Researcher: The target is thioredoxin-dependent peroxiredoxin: MKSAPAFSLKNQDSKMVSLSDYDGQWLLLYFYPKDDTPGCTKEACNFRDWKEYLAEKGLEVVGISKDSPQSHSKFAQKHKLNFTLLSDPDAVVIKAYEAYGEKKMFGKTYLGIKRNSYLIDPKGQIVKSYLNVNPSKHISEITKDFENFIQN

The starting nanobody, numbered sequentially along its chain, is: QVQLVESGGGLVQAGGSLRLSCAASGFTFGIIVMGWYRQAPGKEREFVAAINWATGNAYYADSVKGRFTISRDNAKNTVYLQMNSLKPEDTAVYYCAVRARTSSTGVIAYKYWGQGTQVTVSS

Structure prediction before any mutation:
Amino acid sequence: MKSAPAFSLKNQDSKMVSLSDYDGQWLLLYFYPKDDTPGCTKEACNFRDWKEYLAEKGLEVVGISKDSPQSHSKFAQKHKLNFTLLSDPDAVVIKAYEAYGEKKMFGKTYLGIKRNSYLIDPKGQIVKSYLNVNPSKHISEITKDFENFIQN
Amino acid sequence: QVQLVESGGGLVQAGGSLRLSCAASGFTFGIIVMGWYRQAPGKEREFVAAINWATGNAYYADSVKGRFTISRDNAKNTVYLQMNSLKPEDTAVYYCAVRARTSSTGVIAYKYWGQGTQVTVSS
């Protein structure tokens, strides 16, 4: 297990949120390319729909992209998102989690944000990484894994 | 406004015990996590212990595990830290912290801090 890279980023209300704010809390930290695009919306809406269940089990969800706090606010309002979105406009945190790199689209290679997720325990250790996730399968994957972790 | 009222700090000889308490108020939707941090002079604030309000699961820093016990009273919105086998290294200002939802935040929880209570362990 490795220590999760620290962060201190603005959320959709322009308030600062740090990794240490989640001490004593299980955290799913997920990275996504851009607000209000089809795949990113599907992923966020799945987390929205399962938020109460995950919270009852003690798991918090936080999303990170390069989008501004204002973009996050519009995205959250439009889709009634009920969890924290963080703004990393310079991709410093995204790169620290190794969620930035080469991607291919339409035969072209470009640099961008990879759809990765990290399950972080209450001591701030990454206990599982999910690389290049499929938005339609990710929520069931996380739910199963988390229930196994809290049982030992 | 969210308020945290800490009590129980003081001076104690090494090997002794203290019990800290912290009562939280001023939130609408409830507590998510409550816990304790500490800060010794010249050092960064460090995590001590936390308890998840929904599950009752407790988590401890390695330096205090086995000596400190965190517990809660849901009816009083109060967290306790029983500190046994105290060492001079436990000397610090102890801060209560809560992650909670308020009417102004809706569904987003934020962390709030108490003013701190001094614990001094003499050798």

Modeller: All structures and binding outcomes here are computed predictions, not measurements.

Researcher: Would the R99Y variant, in CDR3, bind less well than the starting design?

Modeller: Yes, it is predicted to bind less well. Tyrosine still lies against the target's Y22, but it cannot make arginine's salt bridge to E60. The binder's R101 takes over that pairing, apparently without making up the loss.

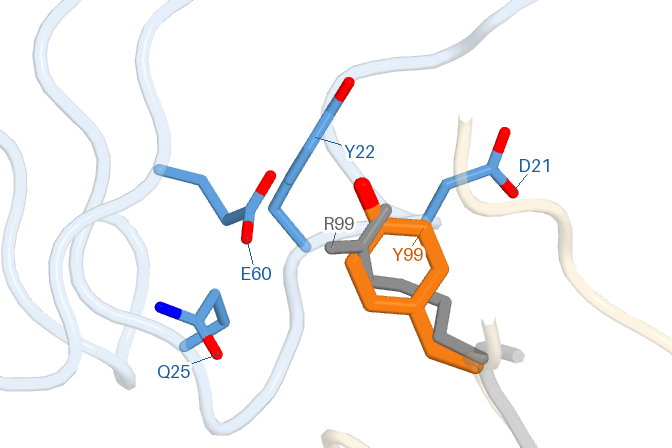
R99Y near target D21, Y22, Q25 and E60, with the old side chain gray, the new one orange and target residues blue. Dashes in these pictures mark polar contacts in a single prediction; some don't hold up in repeat predictions, and the text doesn't count them.

Researcher: Is binding preserved, improved or reduced after I32L and V33L in CDR1, with Y110E in CDR3?

Modeller: Greatly reduced, with no reliable placement predicted. Originally, I32 grazes the target's Q25 and V33 rests on it, while Y110 hydrogen-bonds to N11 and D13 and lies against K15. No single change can be blamed.

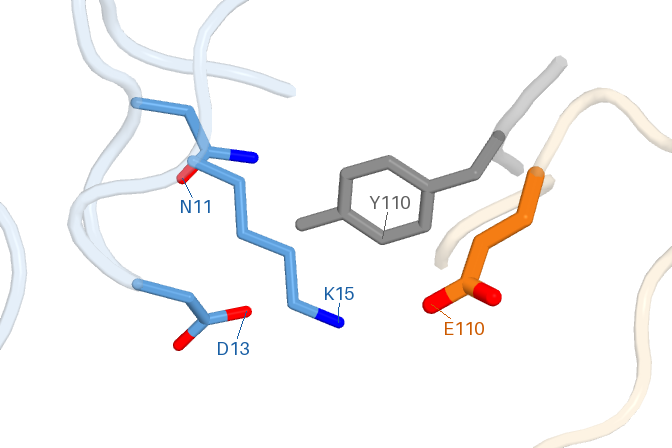
Y110E with target N11, D13 and K15.

Researcher: Does A50K in CDR2, with R99E and I108F in CDR3, enhance binding?

Modeller: No, predicted binding falls sharply, and the position of the nanobody becomes uncertain. R99E would put a negative charge beside the target's E60, a plausible penalty. But the variant also enlarges A50, close to target G24, and replaces I108, which rests on target F83.

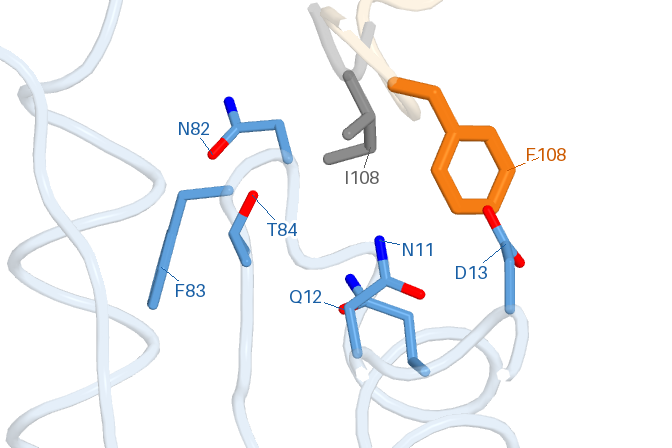
I108F laid onto the earlier design's pose, near target N82, F83 and T84.

Researcher: Would A50S alone weaken binding?

Modeller: No, it is predicted to bind better. Alanine only brushes the target's G24, whereas serine sits against it and hydrogen-bonds to its backbone. Glycine leaves the backbone accessible, which probably suits a small hydroxyl-bearing partner. Nearby, the binder's F47 gains contact with G24, Y59 moves from G24 to W26, and Y37 trades its hydrogen bond to D23's side chain for one to the backbone. This becomes the working design.

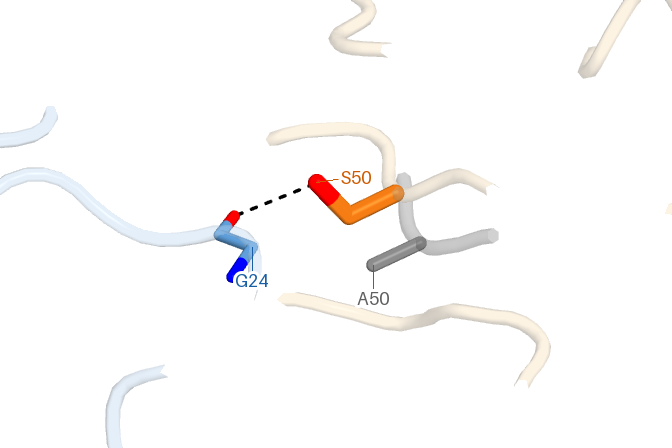
A50S with target G24.

Researcher: What happens to binding with I32M, Y110E and, in CDR2, N52L?

Modeller: It improves in the prediction, and the nanobody shifts. Where I32 only grazes the target, methionine reaches across A55, G58, L59 and E60. N52 hardly meets G58, but leucine settles on the target's W26 and I150, a natural match of hydrophobic groups. The binder's N57 also gains a hydrogen bond to the I150 backbone.

E110 gives up tyrosine's contacts with N11 and K15 and finds no lasting partner. The gain therefore seems to come from positions 32 and 52, though neither is tested alone. All three changes enter the working design.

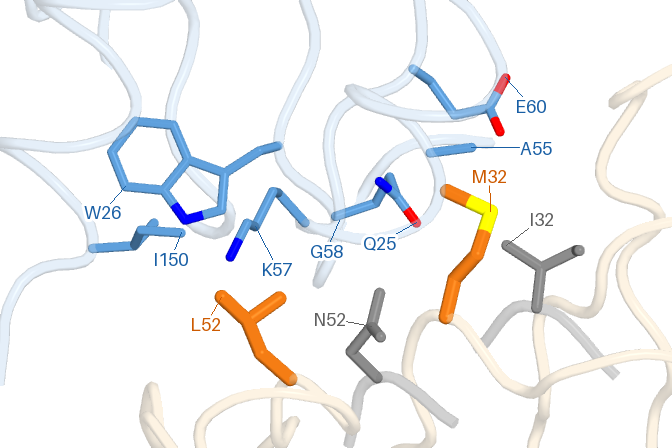
I32M and N52L with target W26, A55, G58, E60 and I150.

Researcher: Does S50A with I108P strengthen binding?

Modeller: No, it is predicted to weaken it greatly, leaving no dependable pose. Alanine removes the hydroxyl that bonds to the target's G24. Proline replaces a side chain resting on target N82 and restricts the CDR3 backbone. Both could contribute.

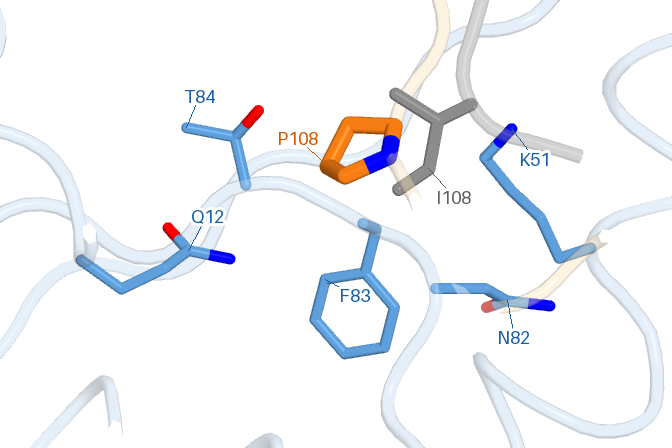
I108P with target K51, N82 and F83.

Researcher: Would a variant with V33S, R99P and K111S bind less well than the working design?

Modeller: Yes, far less well by prediction, with no convincing complex. V33 has only a light touch on the target's G24 and Q25. R99, however, now lies along Y22, Q25 and E60 and hydrogen-bonds to Q25, and both it and K111 in CDR3 bond to the D21 backbone. Removing both long, basic side chains may leave that patch unanchored.

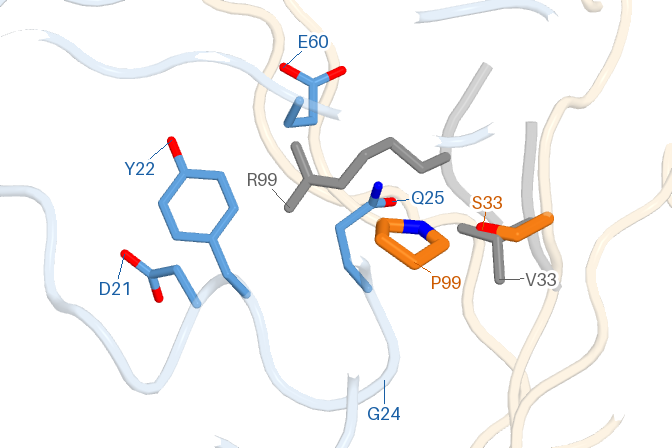
R99P and V33S laid onto the earlier design's pose, near target D21, Y22, G24, Q25 and E60.

Researcher: Is binding preserved, improved or reduced after N57Y in CDR2?

Modeller: The model has it strongly reduced. Asparagine hydrogen-bonds to the target's N152 and to the backbone of I150. Tyrosine lies against I150, Q151 and N152 but makes neither bond. This end of the target chain seems to favor a compact polar partner over a broad ring.

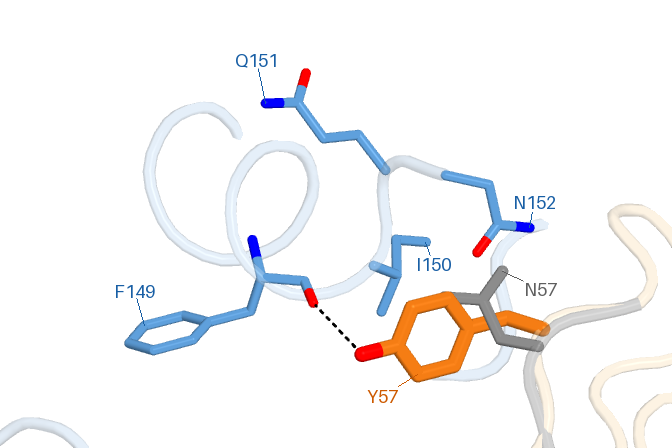
N57Y with target I150, Q151 and N152.

Researcher: Does Y59I in CDR2, with V107A and I108A in CDR3, enhance binding?

Modeller: No, predicted binding drops steeply and no pose is trustworthy. Y59 normally hydrogen-bonds to the target's W26 and rests on W26 and P122, while V107 meets K51 and I108 meets N82. The variant trims side chains in both loops, so their separate costs are unknown.

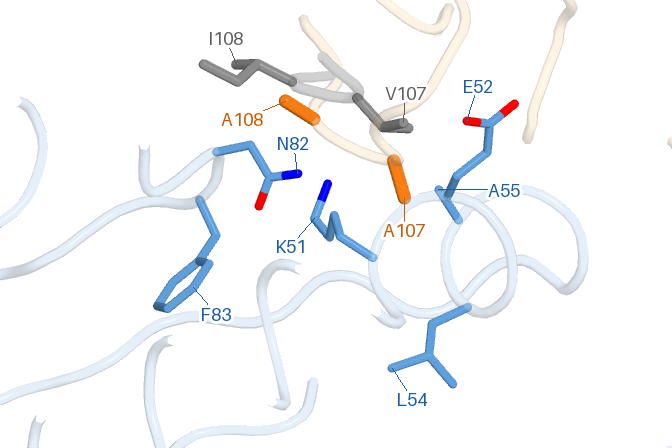
V107A and I108A laid onto the earlier design's pose, near target K51, N82 and F83.

Researcher: Would Y59R with R101F, in CDR3, make a poorer binder?

Modeller: Yes, a much poorer one is expected, again without a clear placement. The variant removes the aromatic ring beside the target's W26 and P122, along with the charge that pairs R101 with target E56. Either loss could matter.

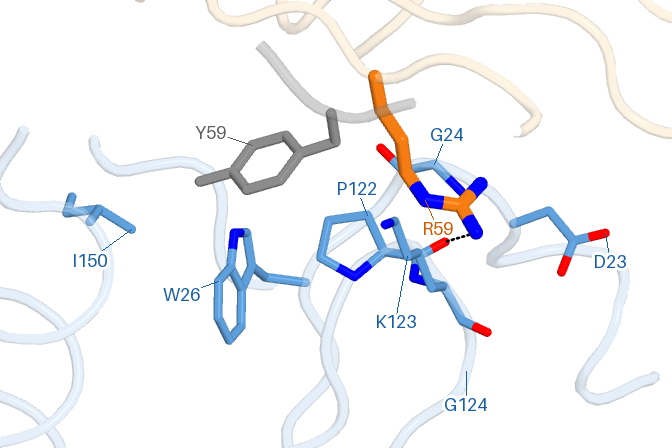
Y59R with target W26, P122 and K123.

Researcher: How does binding fare with L52I, Y59F and R99S?

Modeller: It is much reduced in the prediction. Isoleucine keeps the target's I150 but leaves W26 for K57 and G58. Phenylalanine still covers W26 and P122 and reaches D121 and K123, but has no hydroxyl to bond to W26. Serine retains only arginine's hydrogen bond to Q25, and the binder's M32 loses G58 and E60. Even similar-looking replacements alter contacts here, although the loss of R99 could account for much of the drop.

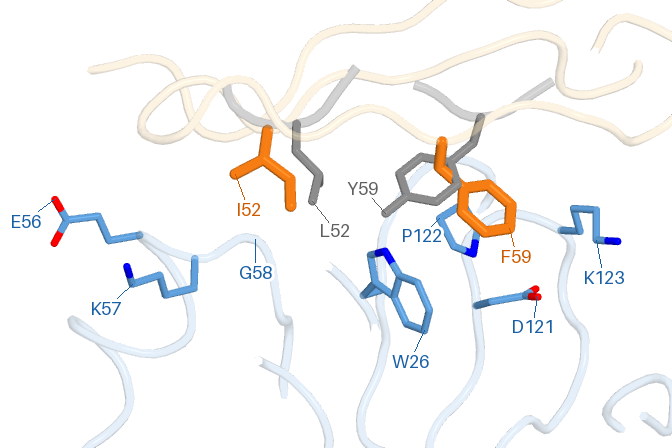
Y59F and L52I with target W26, K57, G58 and P122.

Researcher: Do M32S, L52D and I108L together enhance binding?

Modeller: No, they greatly reduce predicted binding. Serine only skims the target's Q25 and E60, and aspartate abandons W26 and I150. Leucine meets F83 instead of N82. The nanobody shifts, and its N57 loses the backbone bond to I150. This fits a need for hydrophobic bulk at 32 and 52, without isolating either.

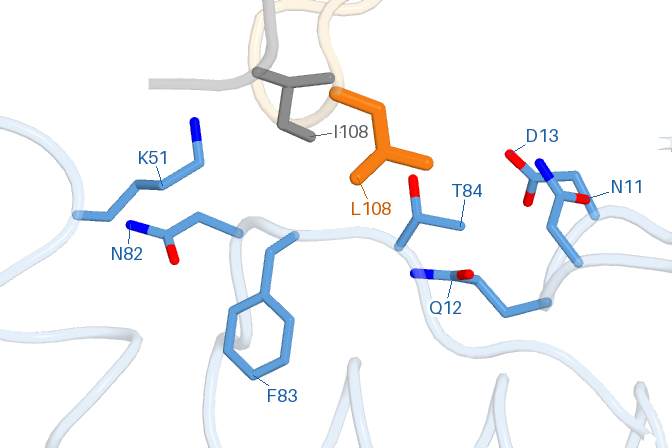
I108L with target N82, F83 and T84.

Researcher: Would M32F with A54Y, in CDR2, bind less well?

Modeller: No, the prediction is better binding. Phenylalanine lies on the target's helix at A55 and E56, giving up methionine's reach to G58, L59 and E60. Tyrosine rests against K57, whereas alanine scarcely reaches E56. The binder's I108 also gains a hydrogen bond from its backbone to K51. Rings can cover the nonpolar stems of charged side chains, which may explain the gain. Both changes join the working design, with the credit undivided.

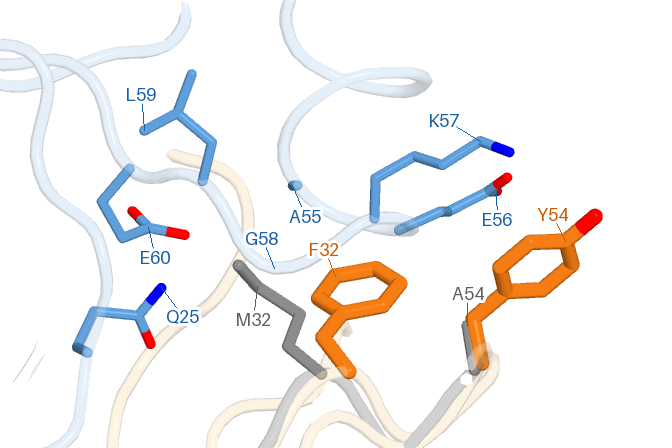
M32F and A54Y with target A55, E56 and K57.

Researcher: Is binding preserved, improved or reduced by R99P alone?

Modeller: Reduced, according to the model. Proline touches the target's Q25 but loses Y22, E60 and the hydrogen bonds to D21 and Q25. The pose moves, and the binder's I108 loses its bonds to K51 and N82 and its contact with E52. Arginine may therefore help position the rest of CDR3, or proline may distort it.

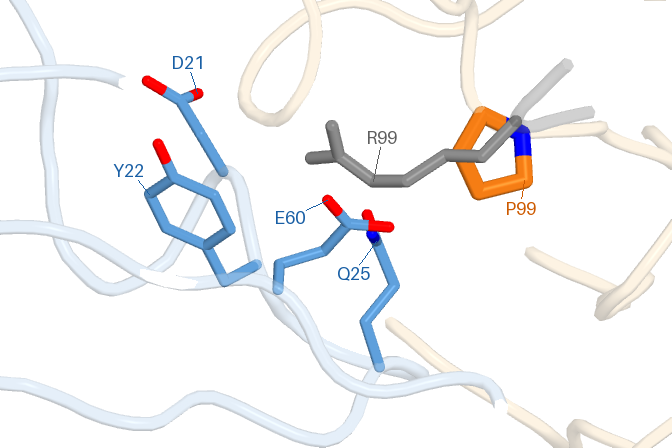
R99P with target D21, Y22, Q25 and E60.

Researcher: Is binding enhanced by F32L, R99Y and I108L?

Modeller: No, it is predicted to be far weaker. L32 keeps the target's A55 but loses E56. Y99 lies on Q25 and E60 without arginine's hydrogen bonds. L108 moves to F83 and T84, giving up isoleucine's backbone bonds to K51 and N82. Leucine and isoleucine differ only in branching, so shape may matter at 108, though R99Y has already shown a cost by itself.

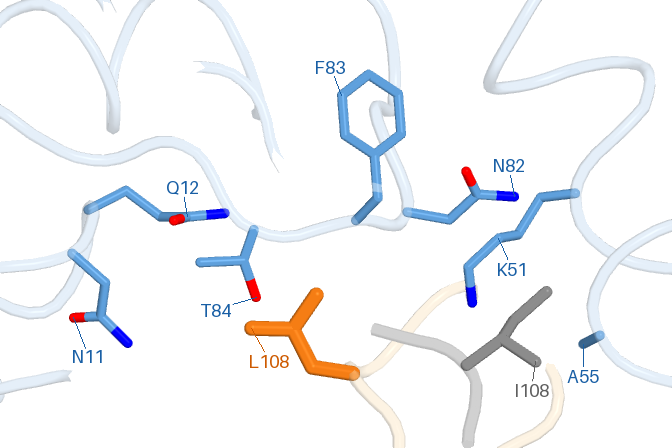
I108L with target K51, N82, F83 and T84.

Researcher: Would R99W with its CDR3 neighbour A109F bind less well?

Modeller: Yes, weaker binding is predicted. Tryptophan keeps a hydrogen bond and contact with the target's Q25, but loses D21, Y22 and E60. Phenylalanine covers Q25, A55 and E60, where alanine makes little contact. Meanwhile, the binder's I108 loses its bond to K51 and its packing against N82. The added aromatic surface apparently does not repay those losses.

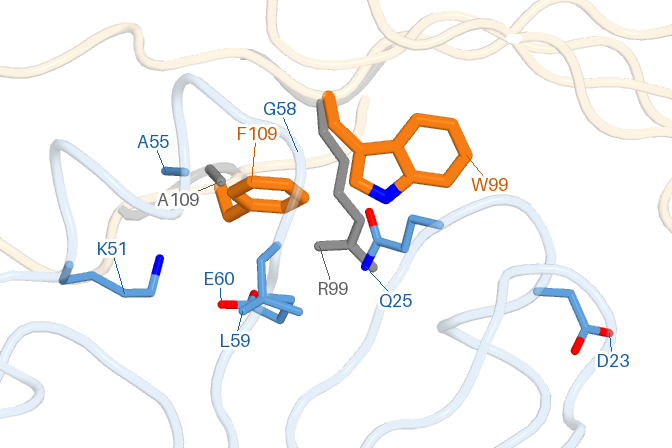
R99W and A109F with target Q25, A55 and E60.

Researcher: What does S50L do to binding?

Modeller: It sharply reduces predicted binding, and no credible pose remains. Leucine cannot hydrogen-bond to the target's G24 backbone. Since the starting alanine also lacks that bond yet allows a complex, crowding is a likely additional cause.

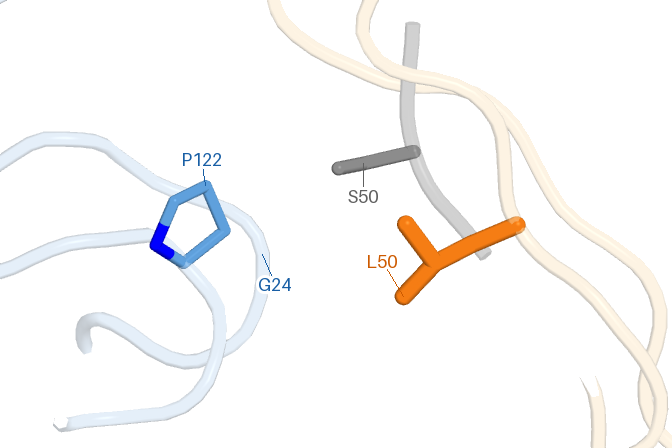
S50L with target G24 and P122.

Researcher: Does Y54R enhance binding?

Modeller: No, predicted binding is essentially unaltered. Arginine replaces tyrosine's contact with the target's K57 with a salt bridge to E56, but brings its positive charge close to K57. These effects may cancel. The working design keeps tyrosine.

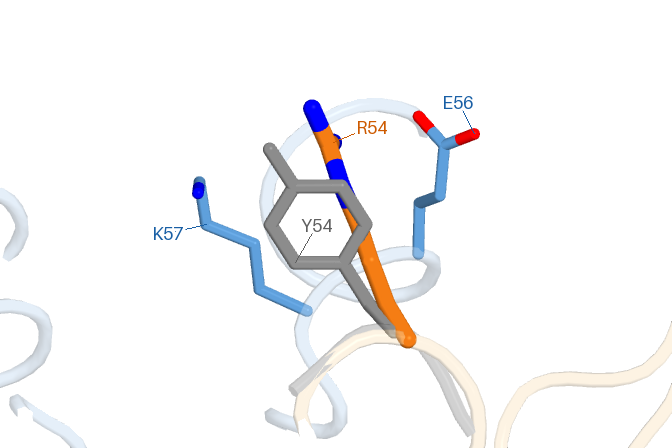
Y54R with target E56 and K57.

Researcher: Which design is best overall?

Modeller: The one carrying I32F, A50S, N52L, A54Y and Y110E. It is predicted to bind far better than the start, with a confidently modelled interface: QVQLVESGGGLVQAGGSLRLSCAASGFTFGIFVMGWYRQAPGKEREFVASILWYTGNAYYADSVKGRFTISRDNAKNTVYLQMNSLKPEDTAVYYCAVRARTSSTGVIAEKYWGQGTQVTVSS

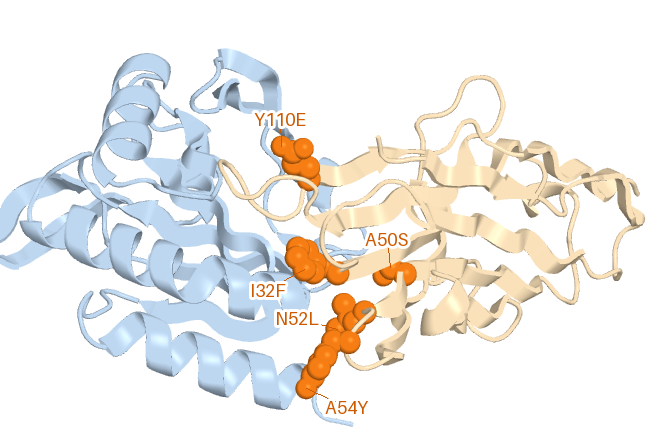
The final complex, with the target pale blue, the binder pale orange and side chains that differ from the start as orange spheres.

Researcher: What does this target want from a binder?

Modeller: The predictions favor a small hydrogen-bonding serine at binder position 50 for the target's G24, asparagine at 57 for I150 and N152, and arginine at 99 for D21, Y22, Q25 and E60. Single changes support each of these.

Evidence from combined changes favors leucine at 52 and tyrosine at 59 around the target's W26, a large hydrophobic side chain at 32 against A55, and isoleucine at 108 beside K51 and N82. Position 54 accepts tyrosine or arginine. The binder's framework completes the modelled interface, with Y37 and F47 at target D23, and D62 paired with K123.

The predictions argue against bulk at 50, a ring at 57 and replacing R99. Less certainly, they also disfavor small or charged substitutes at 32 and 52, and even similar hydrophobic replacements at 108.